Sequence variants of a minibinder against UPF0260 protein CMQ11_06100

The target was the UPF0260 protein CMQ11_06100 from unclassified Gammaproteobacteria, possibly a single domain of it.

Target sequence: MYAANVRGYRKVSFWKEKTLLEMTQGEWESLCDGCARCCLHKLQDLETDLVYYTSVACQYLDQDTCRCQNYKQRHELVPSCVILKPSHMEEYSWLPDTCAYRLIHEGKELFWWHHLVSGRDDTVHEANISVNGKCISETHVHPDDFEENIIKWVEQ

Starting binder, 74 residues: RPPALEVLDRVERIDDDGDLYYAVIVRDREGRVNEATARPYPDDPNSYRVVVYDPEDDGQTIRFTTITAEDLFQ

In silico complex, binder last:
Amino acid sequence: MYAANVRGYRKVSFWKEKTLLEMTQGEWESLCDGCARCCLHKLQDLETDLVYYTSVACQYLDQDTCRCQNYKQRHELVPSCVILKPSHMEEYSWLPDTCAYRLIHEGKELFWWHHLVSGRDDTVHEANISVNGKCISETHVHPDDFEENIIKWVEQ
Amino acid sequence: RPPALEVLDRVERIDDDGDLYYAVIVRDREGRVNEATARPYPDDPNSYRVVVYDPEDDGQTIRFTTITAEDLFQ
């Protein structure tokens, strides 16, 4: 990652020094914390504009790993699934407030459980941030019943 | 204080359970035109729950509001 003495620089973390637009594709992809909160269905009240997350997850989410089973084809399978673009961050106000993409865009620090901070991929699960064990597949829930599945542990 | 949705058209339908609902065309405050459903509340005959499905909505979001019978049948 960094050669400590190549340019006389202190070792620094790329997400603290780069805007999202300046990141390489590999750096961009590494920001995802693997929480899968963005794969939960949401309800928006048109009177207040408030967004409520539900425990109902996309059918293509592997709930044991918290990874999309069809990541490269996700937009084709689920047209409403957004592929985040660094130039369009203003359009993603619905993102969970813990999402690394949102945190970095807002000039905030990553949480201790983020794998780039902790050095471990399982800390997002240990911190109880991921949806692991806390969601149900949309294949088992009629959309008219999503309102009954609103949760409080994810906020925008 | 404009309403969240304006009903442009409506068609009476019967769902698989035999319950009456309305397929509606609605315009939101941003001028977007979408299809939606309006279903009566069981305990309030003057209120309808409107659920809007827009396949291009970001992040798998279903939008909803409540309208009156007056607004639905106007």

The site centred on the target strand from Lys42 to Asp45, its neighbouring loops, and a helical patch bearing Asp144, Phe146 and Glu147. The binder's fifth strand paired with that strand through backbone hydrogen bonds. Every structure and binding outcome here came from computation, not experiment. Each variant was compared with the parent sequence, meaning the best design up to that point.

1. The binder loop mutations p.Asp57Leu and p.Asp58Gln together gave a better predicted binder. Position 57 only grazed target Ser80, before and after. Asp58 had rested against target Val82 and Trp94, close to the negative charge of Glu91, while neutral Gln58 kept just the Val82 contact. Relief of charge repulsion is a plausible reason, although neither mutation was tested alone. Both were carried forward.

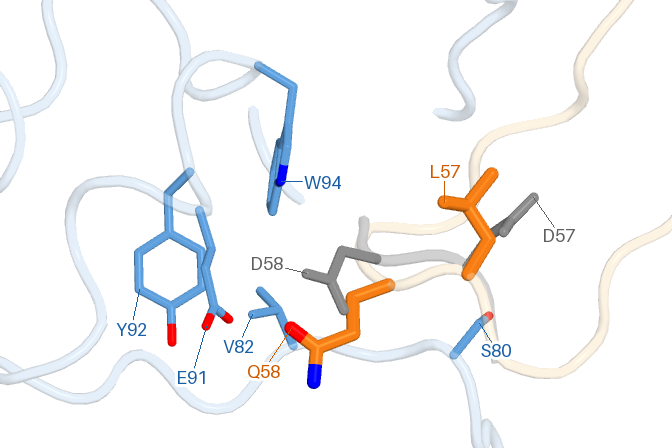
Binder p.Asp57Leu and p.Asp58Gln, with old side chains gray, new ones orange, and target residues including Ser80, Val82, Glu91 and Trp94 blue. In every panel, a dashed line is a polar contact in that particular model; only those that persist from model to model count as bonds in the text.

2. At the binder's amino terminus, p.Arg1Met left predicted binding about the same. Arginine had hydrogen-bonded to the backbone of target Glu47, whereas methionine found no lasting partner. Bonds from binder Arg29 and Gln60 to the target backbone also disappeared, apparently at little cost. Arg1 stayed.

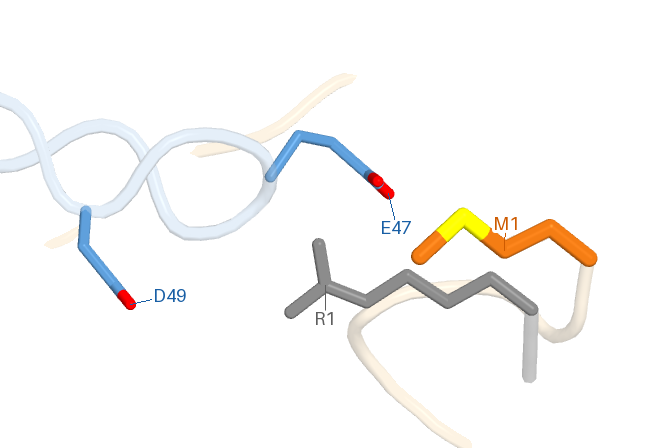
Binder p.Arg1Met beside target Glu47 and Asp49.

3. In the fifth strand, p.Thr61Ile was expected to help. Threonine had touched target Lys42 and Gln44; isoleucine touched Lys42 and Trp94. A larger nonpolar side chain probably suited the tryptophan ring and the hydrocarbon stem of the lysine. Next door, binder Gln60 exchanged a hydrogen bond to the backbone of target Cys39 for one to His41. Ile61 joined the parent sequence.

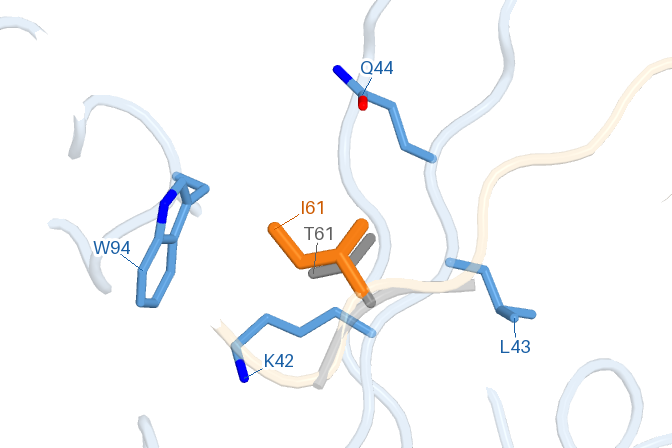
Binder p.Thr61Ile with target Lys42, Leu43, Gln44 and Trp94.

4. Further along that strand, p.Arg63Ile made a poorer predicted binder and was dropped. Arginine had lain against target Gln44 and Leu46 and hydrogen-bonded to Gln44. Isoleucine retained only the Leu46 contact. A short, branched, nonpolar side chain may fit this partly polar spot less well.

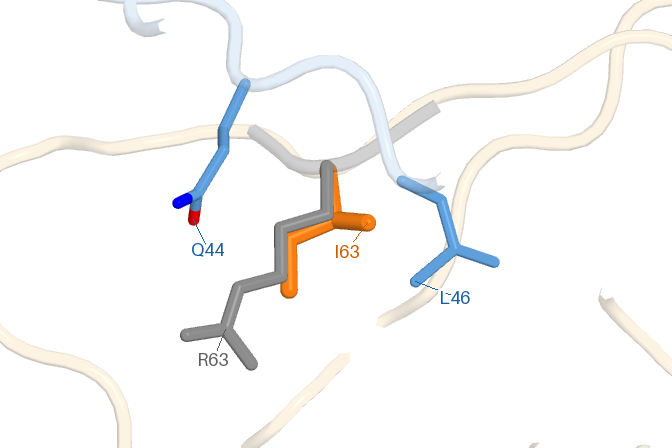
Binder p.Arg63Ile with target Gln44 and Leu46.

5. The mutation p.Gln60Arg, in the loop entering the fifth strand, was predicted to be neutral. Arginine preserved glutamine's contacts with target His41, Val78 and Ser80, adding a hydrogen bond to Ser80 and a salt bridge to Glu138. The cost of pulling charged groups away from water may have offset these gains. Gln60 remained.

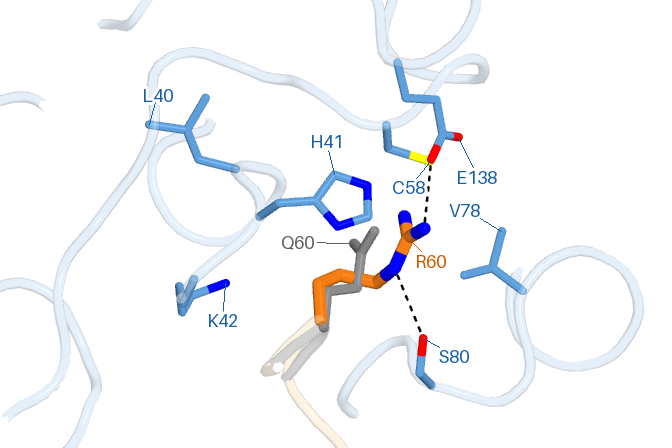
Binder p.Gln60Arg among target His41, Val78, Ser80 and Glu138.

6. Shortening the same side chain with p.Gln60Asn made little difference to predicted binding. Asparagine gave up the contact with target Val78 and hydrogen-bonded to Ser80 in place of His41, while its backbone stayed bonded to target Lys42 and Ser80. The parent sequence was retained.

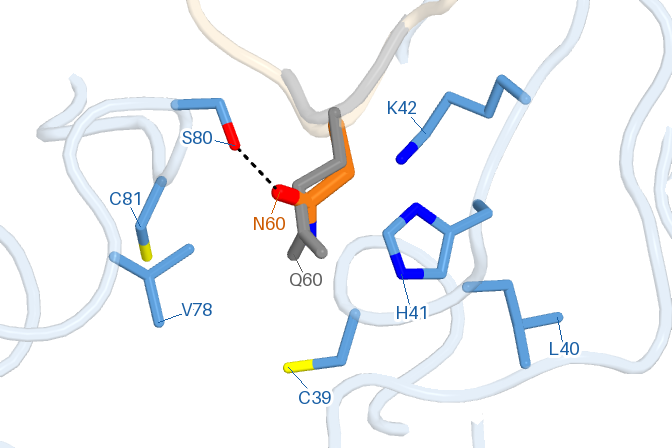
Binder p.Gln60Asn near target His41, Lys42, Val78 and Ser80.

7. A nonpolar replacement, p.Gln60Met, was expected neither to help nor to hurt, and was not kept. Methionine lost the hydrogen bond to target His41 and settled among Cys39, His41 and Cys58. The backbone bonds to target Lys42 and Ser80 survived each substitution here, suggesting that they mattered more than the side chain.

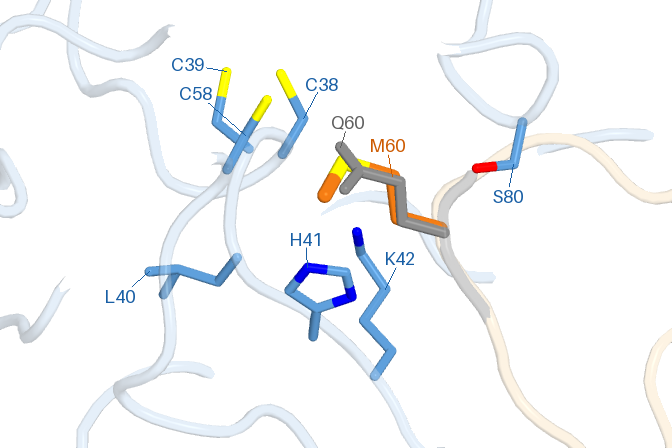
Binder p.Gln60Met with target Cys39, His41 and Cys58.

8. With p.Phe64Leu in the fifth strand, predicted binding held level. The ring's contacts with target Leu43, Gln44 and Asp45 vanished, but backbone pairing with Gln44 and Leu46 persisted, and binder Arg49 gained a salt bridge to target Asp144. Either the ring contributed little or the new bridge compensated. Phe64 stayed.

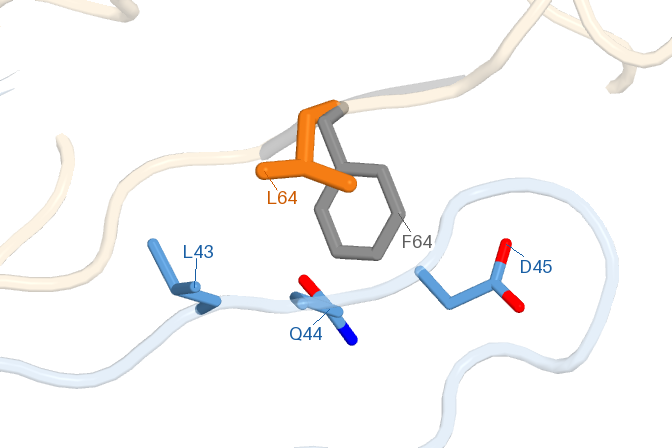
Binder p.Phe64Leu against target Leu43, Gln44 and Asp45.

9. In the fourth strand, p.Arg49Asn gave a comparable predicted binder. A salt bridge to target Glu147 became a hydrogen bond to the same residue, so a neutral polar partner seemed sufficient there. The mutation was not adopted.

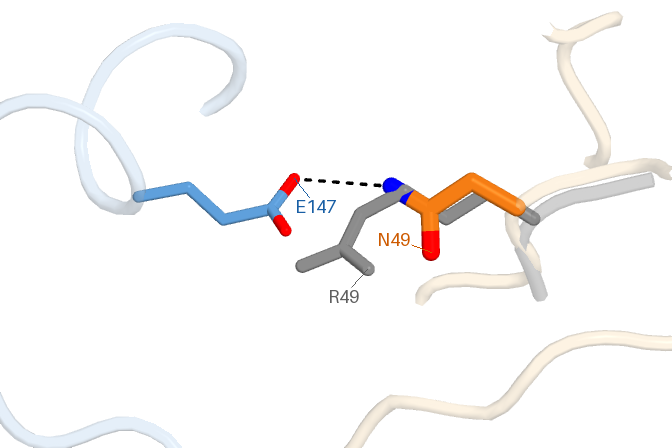
Binder p.Arg49Asn with target Glu147.

10. Combining p.Gln58Ser in the loop with p.Arg63Lys in the fifth strand was expected to hurt. Serine only brushed target Ser80 and Val82, where glutamine had rested on Val82. Lysine kept the positive charge and the contacts with target Gln44 and Leu46, but not the hydrogen bond to Gln44. Binder Ile61 gained contact with that glutamine. Either mutation could have caused the decline, and both were discarded.

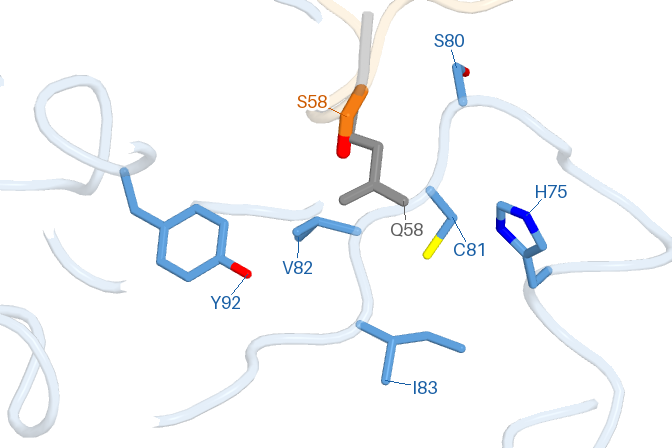
Binder p.Gln58Ser near target Ser80, Val82 and Tyr92.

11. The fifth-strand pair p.Ile62Val and p.Arg63Glu left predicted binding essentially unchanged. Valine maintained isoleucine's backbone pairing and its contacts with target Leu43 and Phe146. Glutamate touched target Leu46 but no longer Gln44. Elsewhere, binder Thr37 and Tyr53 gained hydrogen bonds to target Asp144, Tyr53 met target Pro143, and binder Gln60 lost its bond to target His41. Losing the Gln44 bond was therefore not always accompanied by a decline, though the gains may have masked a cost. Neither mutation was kept.

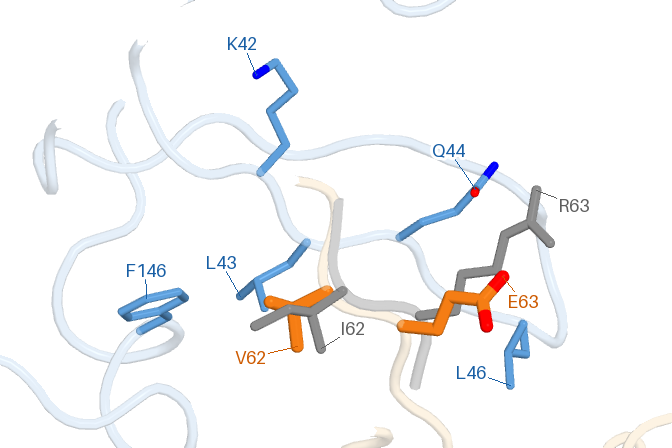
Binder p.Ile62Val and p.Arg63Glu with target Leu43, Gln44, Leu46 and Phe146.

12. The variant carrying p.Arg63Val was a poorer predicted binder. Valine reached target Leu46 but not Gln44, and binder Gln60 lost its hydrogen bond to target His41. Valine and isoleucine generally favor strands, yet both fared worse here, perhaps because this position suits a longer side chain with a polar end. Arg63 was retained.

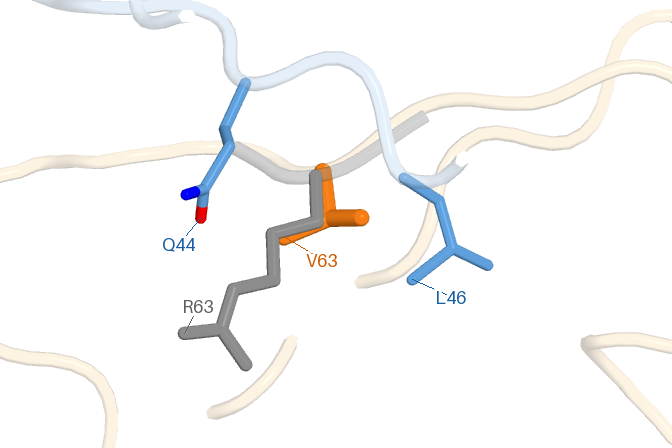
Binder p.Arg63Val beside target Gln44 and Leu46.

13. Pairing p.Tyr48Phe in the fourth strand with p.Gln60Arg had no clear effect on predicted binding. Neither aromatic residue at position 48 engaged the target consistently, and Arg60 again added bonds to target Ser80 and Glu138. The parent sequence stood.

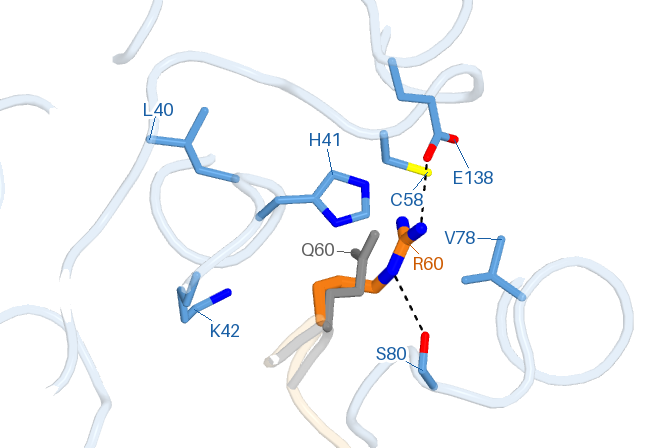
Binder p.Gln60Arg with target His41, Lys42, Ser80 and Glu138.

14. Joining p.Tyr21Trp in the second strand to p.Gln60Arg produced a predicted binder on a par with the parent sequence. Position 21 had no persistent target contact with either ring. Arg60 repeated its earlier interactions, and binder Arg1 gained a salt bridge to target Asp49. The added charge pairs brought no evident benefit, and the variant was set aside.

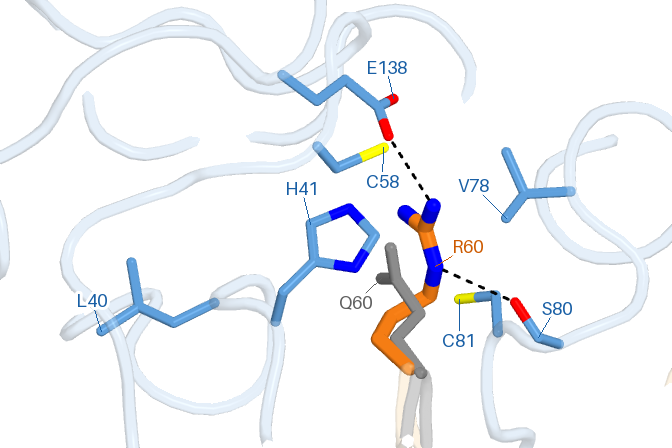
Binder p.Gln60Arg near target His41, Val78, Ser80 and Glu138.

15. In the fourth strand, p.Val51Tyr was expected to help. Valine had made no sustained contact with the target. Tyrosine lay against target Asp144 and Glu147 and hydrogen-bonded to Glu147. Binder Thr37 also gained a hydrogen bond to Asp144, and binder Tyr53 met target Pro143. The long ring probably spanned a gap to the helical patch, with its hydroxyl offering a donor to the acidic surface. Tyr51 entered the parent sequence.

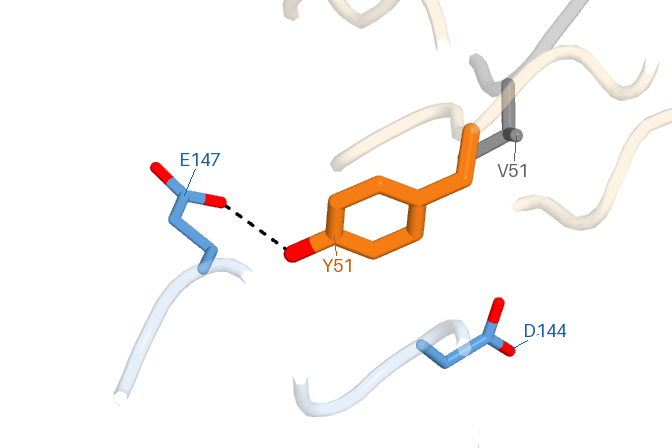
Binder p.Val51Tyr with target Asp144 and Glu147.

16. The first-strand mutation p.Arg10Gln was predicted to make no real difference. Neither side chain held a contact with the target, although binder Arg29 regained its hydrogen bond to the backbone of target Leu46. Arg10 stayed.

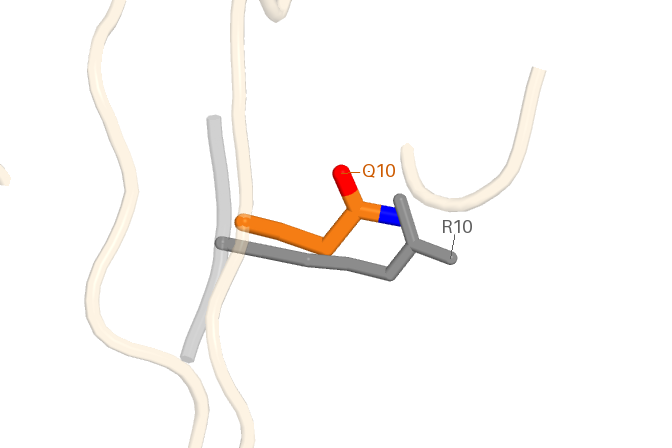
Binder p.Arg10Gln, with no target residue near enough to be drawn.

The best design overall was variant 15, which carried p.Asp57Leu, p.Asp58Gln, p.Thr61Ile and p.Val51Tyr. It was a far better predicted binder than the starting sequence, and its interface was modelled with confidence.

Final sequence: RPPALEVLDRVERIDDDGDLYYAVIVRDREGRVNEATARPYPDDPNSYRVYVYDPELQGQIIRFTTITAEDLFQ

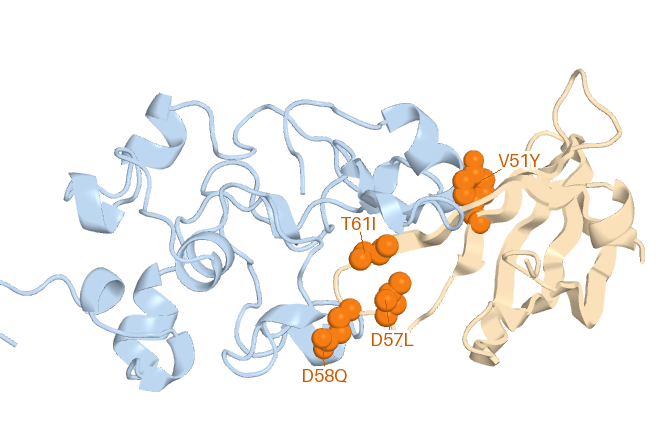
The final complex, with the target pale blue, the binder pale orange, and side chains that differ from the start as orange spheres.

Against this target, the predictions favored a binder whose residues 59 to 64 formed backbone hydrogen bonds with target Ser80, Lys42, Gln44 and Leu46. Along that stretch they favored nonpolar side chains: isoleucine at binder position 61, facing target Lys42 and Trp94, and isoleucine or perhaps valine at 62, facing target Leu43 and Phe146. Binder position 64 accepted phenylalanine or leucine, and 60 tolerated polar, charged and nonpolar residues.

At the target's acidic helical patch, the predictions favored tyrosine at binder position 51, surrounded by the hydrogen-bond donors Thr37, Arg39, Arg49 and Tyr53, although position 49 did not need a charge. They argued against keeping the aspartate pair at binder positions 57 and 58, near target Glu91, and against isoleucine or valine at 63. Arginine remained the best-supported choice there, but in the final model it touched only target Leu46, so the contacts did not fully explain that preference.